The target is a PP2C family protein-serine/threonine phosphatase from Streptomyces bacillaris.

Target sequence: LAYDSGPTANPATTLSRLDRIVQALDGPSMITVVHAVIRRQAPRLWRVTLSNAGHPPPLLIPHDAPPRYLHDLTAPDPPLCVTDAFPRTTFDAVLREGDTLVLYTDGLVETPDTDIGDNLRLLREHTDVLVGRGLPLPTLIRGLLPSVQHRRDDIAVIALQARPEG

Starting nanobody, numbered sequentially along the chain: QVQLQESGGGLVQPGGSLRLSCAASGRTSNIQPMSWFRQAPGKEREFVAVAVKVEGVRFYADSVQGRFTVSRDDAKNTVYLQMNSLKPEDTAVYYCAIEIEDDSGDFYDYWGQGTQVTVSS

Structure prediction before any mutation:
Amino acid sequence: LAYDSGPTANPATTLSRLDRIVQALDGPSMITVVHAVIRRQAPRLWRVTLSNAGHPPPLLIPHDAPPRYLHDLTAPDPPLCVTDAFPRTTFDAVLREGDTLVLYTDGLVETPDTDIGDNLRLLREHTDVLVGRGLPLPTLIRGLLPSVQHRRDDIAVIALQARPEG
Amino acid sequence: QVQLQESGGGLVQPGGSLRLSCAASGRTSNIQPMSWFRQAPGKEREFVAVAVKVEGVRFYADSVQGRFTVSRDDAKNTVYLQMNSLKPEDTAVYYCAIEIEDDSGDFYDYWGQGTQVTVSS
Repeated sequence: LAYDSGPTANPATTLSRLDRIVQALDGPSMITVVHAVIRRQAPRLWRVTLSNAGHPPPLLIPHDAPPRYLHDLTAPDPPLCVTDAFPRTTFDAVLREGDTLVLYTDGLVETPDTDIGDNLRLLREHTDVLVGRGLPLPTLIRGLLPSVQHRRDDIAVIALQARPEG
Repeated sequence: QVQLQESGGGLVQPGGSLRLSCAASGRTSNIQPMSWFRQAPGKEREFVAVAVKVEGVRFYADSVQGRFTVSRDDAKNTVYLQMNSLKPEDTAVYYCAIEIEDDSGDFYDYWGQGTQVTVSS
């Protein structure tokens, strides 16, 4: 049996390298990105390590608990292409079978004349309501989006759900 | 650079108890999971228990749930496995495994050499 599959790169290190490359190519003036590594810790148990460059906090939907954010609103590192050689950080969470991790762009929670902290609270509360309805994941995600009349062009949502293998 | 020292194995009668220890030394600045696996003769290595630093999670294989307890002492970089109500089916070589983040931020897995547990009259 293999004892050693070699190292897995830390997502903060990866984003630091990417920041240097993009700055050297004279690319866009600002890039926001979340990079996550998921490592199996046991059968049906995973650990997520992620680095967040300028995105809102990811939302965790535990299979047996109310939704929560992985980190505080002020905890993300700056976007790429904003500062030189920023020492980037990571956040960790444990995923069990049935847990869902939701990533989204700031357009989902940023509205004119409102506090982003209030919008994050409302998003979490709305998610809790939708989870309580037992919806399939694609339907739940569609329910998080604003109505077509109020949708902004820059909204994107991605969800990852931990599932058993067979 | 990292060394794992397992201890506490031995021969025990059915229904008895043993406590395994695994101490990590060397460059051990950020140990996330500390795990136990076992391998019985003629079988593949199987997961037993894990203690994850994040959120203080403890997780067990179904075959040992309720009988084994995993714990860790981060000041000593040591993981323990308390094994109660031992059965002949628990006879195996027990291995500890840990994941360490090195100075560059990369994750590496390390394994011990194993300690024998034999449950027999």

Every structure and outcome here comes from computation, so better and worse refer to predictions, not measured affinities.

## Trial 1: V57->E

V57->E, in the binder's CDR2, produces much weaker predicted binding. The original valine rests against the target's L45 and V94, while the variant has no reliable modelled pose. A charged side chain is probably a poor partner for these two hydrophobic residues.

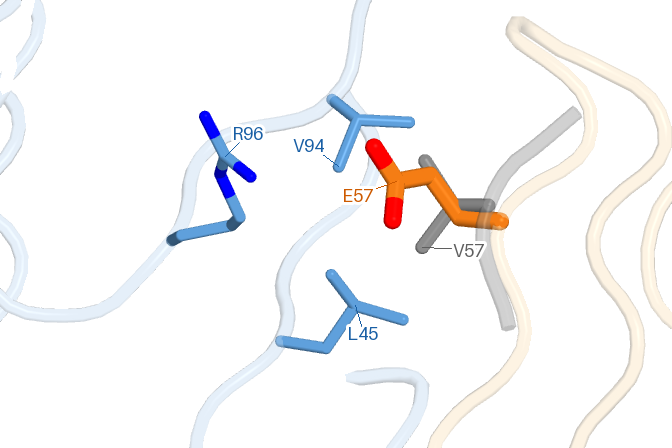
V57->E beside target L45, V94 and R96, with the old side chain in gray, the new one in orange and the target's residues in blue. Dashes in these pictures mark polar contacts in a single prediction; only those that persist from model to model count as bonds in the text.

## Trial 2: E55->K

When E55->K is introduced into the current lead, still the starting design, predicted binding is greatly weakened. The glutamate forms a salt bridge with target R68, touches target V94 and hydrogen bonds to its backbone. The lysine variant cannot be placed with confidence, plausibly because it brings a positive charge up to an arginine.

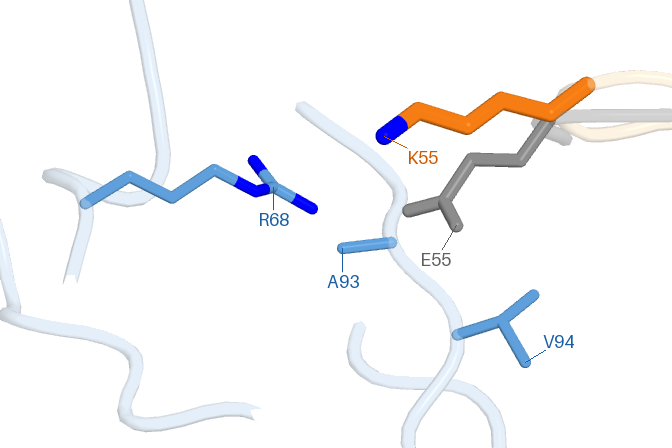
E55->K with target R68, A93 and V94.

## Trial 3: P33->L

The P33->L variant shows sharply reduced predicted binding. This CDR1 proline sits against target Q41, and with leucine the model finds no convincing pose. The larger hydrophobic side chain may fit badly next to that polar residue.

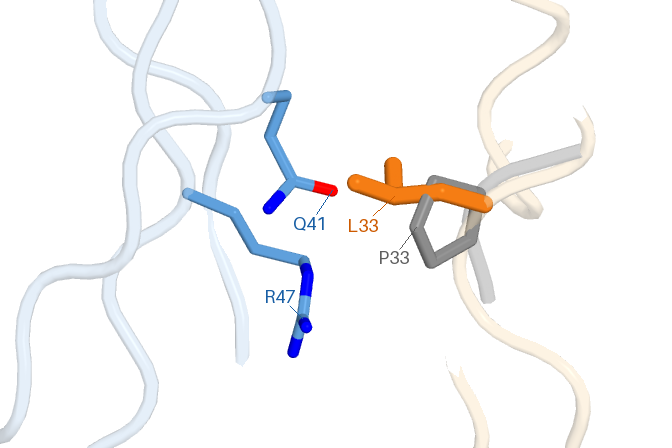
P33->L near target Q41 and R47, with the variant laid onto the earlier design's pose.

## Trial 4: G105->L and F107->L

Together, G105->L and F107->L in CDR3 are predicted to be detrimental to binding. G105 only grazes target N10 and T13, but F107 lies against target N10, R39 and T49 and makes a backbone-to-backbone hydrogen bond with T8. The variant's pose is uncertain. Either the lost ring or the bulk added at the glycine could be responsible.

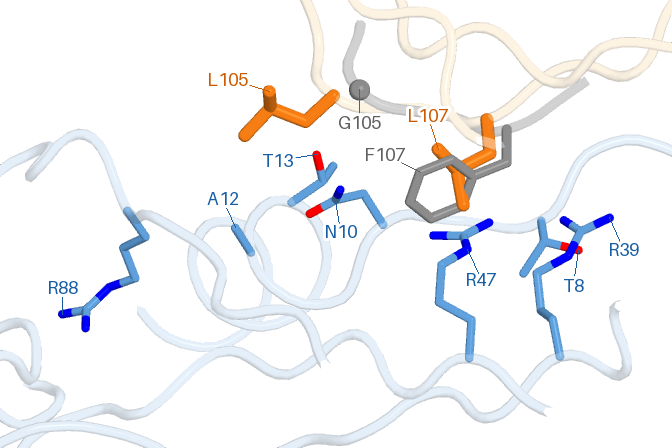
G105->L and F107->L among target T8, N10, T13 and R39.

## Trial 5: Q32->E, V57->Y and F59->Y

The variant combining Q32->E, V57->Y and F59->Y is predicted to perform far worse than the current lead. In the lead, Q32 touches target R47, while V57 and F59 cover target A42, L45 and V94. No dependable pose remains. Tyrosine may crowd the valine's space, but three simultaneous mutations leave the cause open.

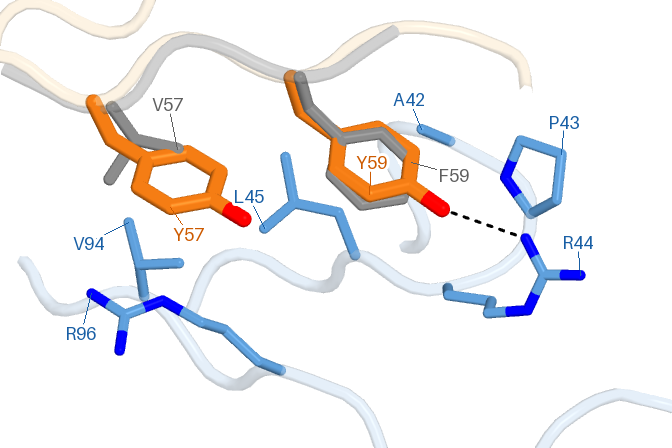
V57->Y and F59->Y facing target A42, L45 and V94.

## Trial 6: F107->M

If F107->M is applied to the binder, predicted binding goes down. The model no longer settles on a pose, and this time the phenylalanine is the only residue changed. Methionine is also hydrophobic, so a flat, rigid ring seems to matter against target N10, R39 and T49.

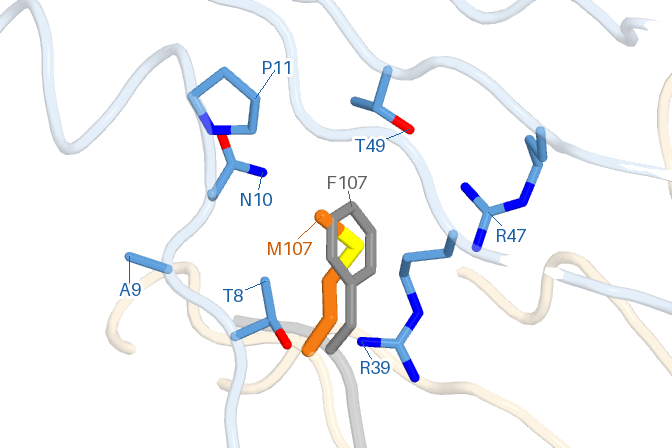
F107->M with target T8, N10, R39 and T49.

## Trial 7: V52->L, V57->E and I100->V

What V52->L, V57->E and I100->V produce together is weaker predicted binding. Binder position 52 touches the target only lightly with either side chain, and position 100 makes no consistent contact. E57 gives up the valine's packing and merely brushes target V94, while the binder's V54 loses target A93 and V94.

This supports the idea that charge disturbs the hydrophobic patch. The contacts do not explain why the drop is smaller than with V57->E alone.

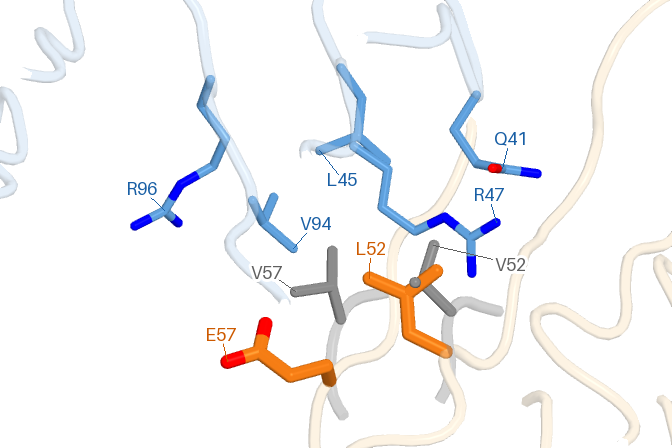
V52->L and V57->E near target Q41, L45 and V94.

## Trial 8: P33->S, E55->Q and D106->E

When P33->S, E55->Q and D106->E enter the current lead, predicted binding improves. S33 turns a packing contact with target Q41 into a hydrogen bond, and the binder's E99 also bonds to Q41. Q55 loses the salt bridge to target R68 but keeps its packing and backbone hydrogen bond with target V94. The longer E106 settles against target P7 and A9, where aspartate had only glancing contacts.

No single mutation can take the credit, though the R68 salt bridge appears dispensable here. All three are carried forward.

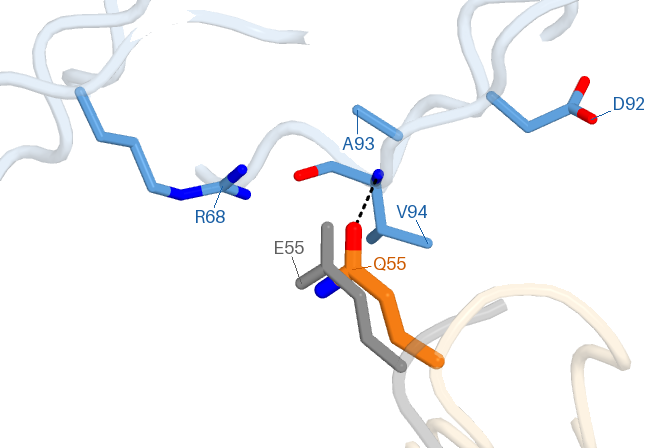
E55->Q with target R68, D92, A93 and V94.

## Trial 9: E101->D

The E101->D variant shows improved predicted binding. The shorter aspartate keeps the hydrogen bond to target N10 but no longer packs against it. Elsewhere, the binder's F107 gains contact with target P11 and its F37 with target L1, while its W111 leaves target A2. Holding N10 with a shorter side chain may let CDR3 seat better. D101 joins the current lead.

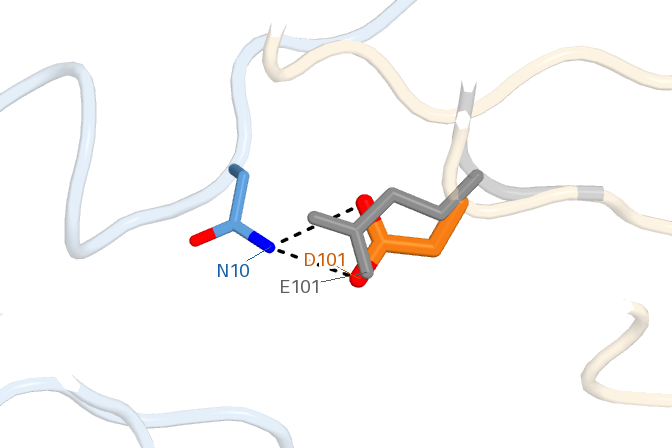
E101->D beside target N10.

## Trial 10: D101->R and E106->Y

Relative to the current lead, D101->R with E106->Y is likely detrimental to binding. R101 loses the hydrogen bond to target N10. Y106 trades a hydrogen bond to the target's A9 backbone for bonds to S5 and R17, and lies along T8 and A9. Meanwhile, the binder's F37 and F107 lose the contacts gained in trial 9. The long, positive arginine may be the problem, but this pair cannot establish that.

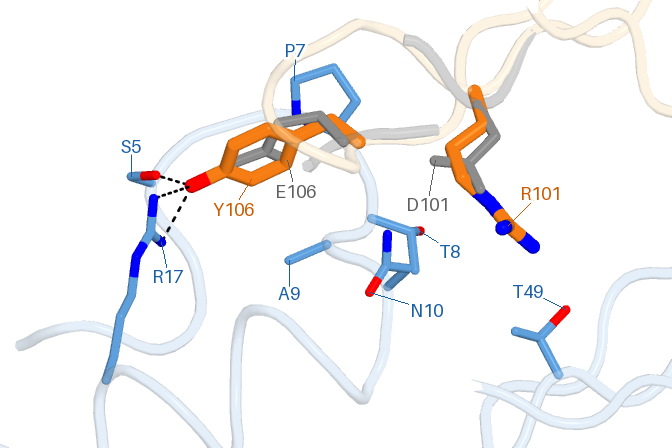
D101->R and E106->Y with target S5, T8, A9, N10 and R17.

## Trial 11: F59->E and E106->N

The variant with F59->E and E106->N is predicted to perform on par with the current lead. E59 keeps the phenylalanine's contact with target A42 and exchanges packing on R44 and L45 for a salt bridge to R96. N106 loses the hydrogen bond to the target's A9 backbone. The salt bridge may offset these losses, and the lead stays as it is.

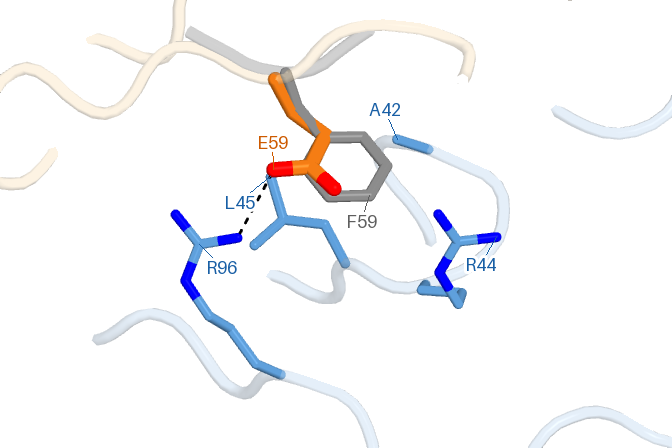
F59->E with target A42, R44, L45 and R96.

## Trial 12: E106->Y and Y108->V

If E106->Y and Y108->V are applied, predicted binding goes up. Y106 gives up the glutamate's backbone hydrogen bond to target A9, but spreads along target P7, T8 and A9 and hydrogen bonds to R17. Tyrosine suits such a site, offering a broad ring with a polar tip. V108 makes no lasting contact, so position 106 effectively takes over P7 from the old Y108.

Both mutations are kept, although neither is tested alone. Their success makes R101 the likelier culprit in trial 10.

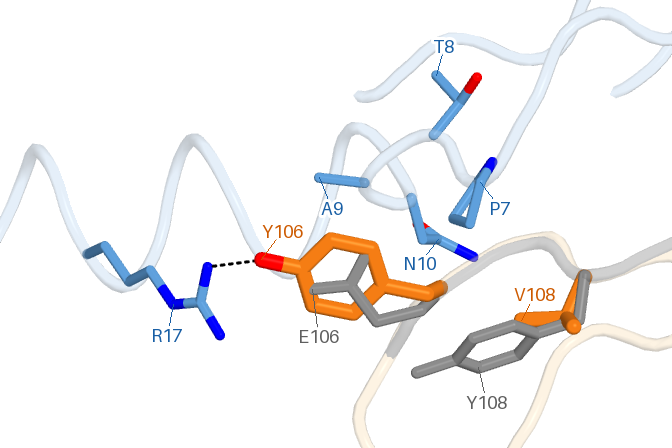
E106->Y and Y108->V along target P7, T8, A9 and R17.

## Trial 13: F107->Y and D109->I

Combining F107->Y with D109->I produces far weaker predicted binding. Y107 keeps the backbone link to target T8 and adds a hydrogen bond to N10, but loses P11 and V37. I109 touches target Y3 and gives up the aspartate's salt bridge with R39 and its hold on L1. In CDR2, the binder's V57 also loses target L45. Removing a charged partner from R39 is a plausible cost, though the added hydroxyl may contribute.

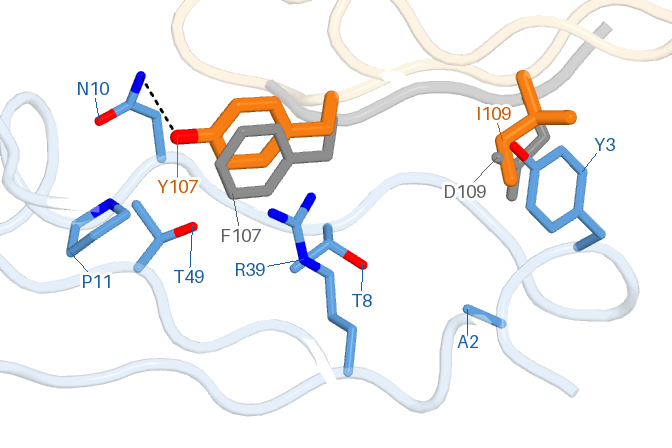
F107->Y and D109->I with target Y3, T8, N10, P11 and R39.

## Trial 14: F59->Y and A97->S

When F59->Y and A97->S are introduced, predicted binding is essentially unchanged. Y59 covers target A42, R44 and L45 just as phenylalanine does, and binder position 97 has no regular contact before or after. The binder's D109 also comes near the like-charged target D4. Neither mutation is adopted, but tyrosine looks tolerable at 59, which shifts suspicion in trial 5 toward the other two mutations.

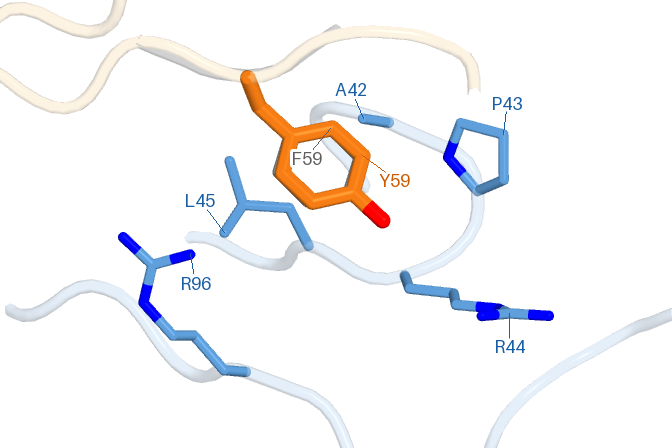
F59->Y against target A42, R44 and L45.

## Trial 15: V54->W and S104->L

The variant carrying V54->W and S104->L shows greatly reduced predicted binding. V54 nestles among target R47, D92, A93 and V94, whereas tryptophan keeps only D92. The neighboring binder residue Q55 also loses its hold on target V94. L104 gains a backbone hydrogen bond to target R17, so the likelier source of trouble is an oversized ring displacing CDR2.

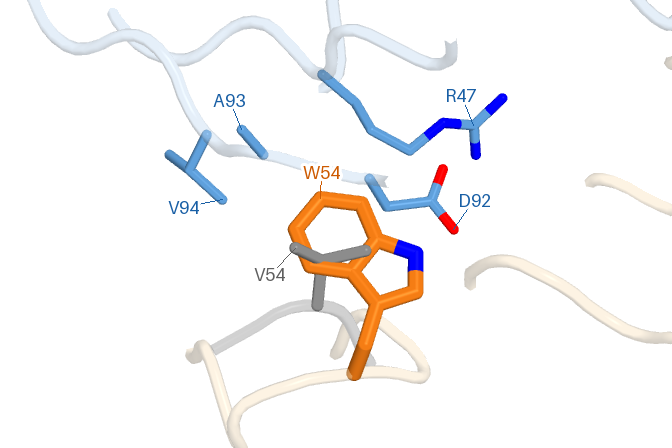
V54->W with target R47, D92, A93 and V94.

## Trial 16: S33->G and G105->T

S33->G together with G105->T is predicted to be highly detrimental to binding, and yields no trustworthy pose. Glycine removes the hydroxyl that bonds to target Q41. Threonine adds a branched side chain where the lead's G105 backbone hydrogen bonds to target N10 and T13, a close approach that may require glycine. Either change could explain the drop.

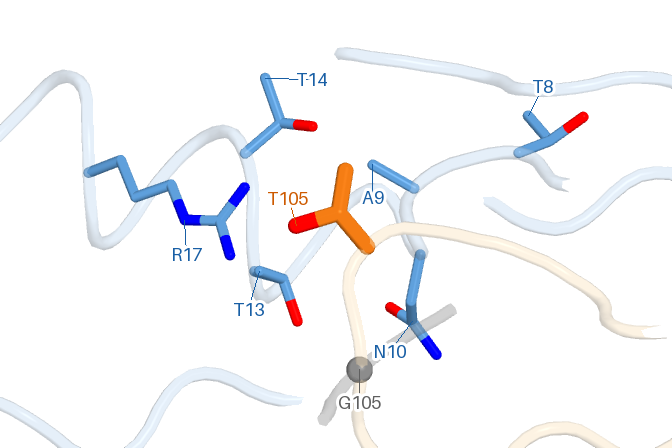
G105->T near target N10 and T13, with the variant laid onto the earlier design's pose.

## Trial 17: V50->L, F59->L and D109->E

The variant with V50->L, F59->L and D109->E is predicted to perform far worse than the current lead. The mutations look conservative, yet the binder shifts on the target. L50 remains peripheral, and L59 leaves target A42 and R44 to lie on L45 and V94. E109 loses target R39 and L1 despite keeping its charge, and the binder's S33 loses target Q41. Side-chain length may matter at 109, although any of the three could drive the shift.

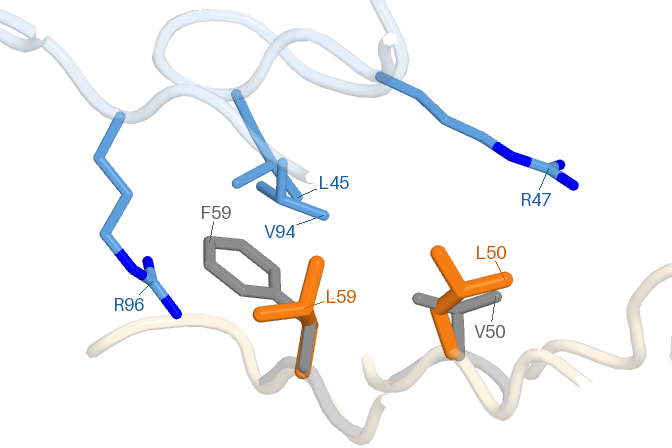
V50->L and F59->L near target L45, R47 and V94, with the old binder laid onto the new pose.

## What this target wants

The best design is the lead from trial 12, which differs from the start by P33->S, E55->Q, E101->D, D106->Y and Y108->V. It is predicted to bind far better than the starting nanobody, with a confidently modelled interface.

Final sequence: QVQLQESGGGLVQPGGSLRLSCAASGRTSNIQSMSWFRQAPGKEREFVAVAVKVQGVRFYADSVQGRFTVSRDDAKNTVYLQMNSLKPEDTAVYYCAIEIDDDSGYFVDYWGQGTQVTVSS

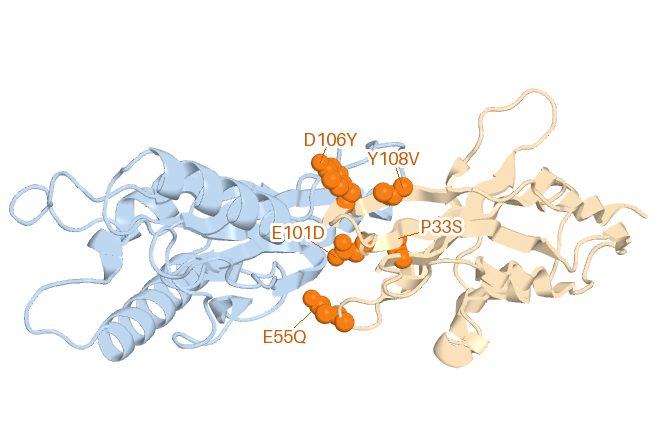
The final complex, with the target in pale blue, the binder in pale orange and the side chains that differ from the start as orange spheres.

In CDR2, the predictions favor compact hydrophobic side chains against the target's L45, A93 and V94, with valine at binder positions 54 and 57. Glutamine at 55 holds the target's V94 backbone without needing a charge. Position 59 is more forgiving, since variants with tyrosine or glutamate hold level. In CDR1, a small polar serine at 33 complements target Q41.

In CDR3, they favor phenylalanine at 107, glycine at 105, aspartate at 101 for target N10, and tyrosine at 106, paired with valine at 108, along target P7 to A9. The acidic binder residues E99 and D109 both pair with target R39, and E99 also reaches R47, though it is never varied.

The clearest things to avoid are glutamate at 57, lysine at 55, leucine at 33 and methionine at 107, each predicted to weaken binding on its own. Bulk at 54 or 105, arginine at 101 and replacing D109 also look unfavorable, although that evidence comes only from combined mutations.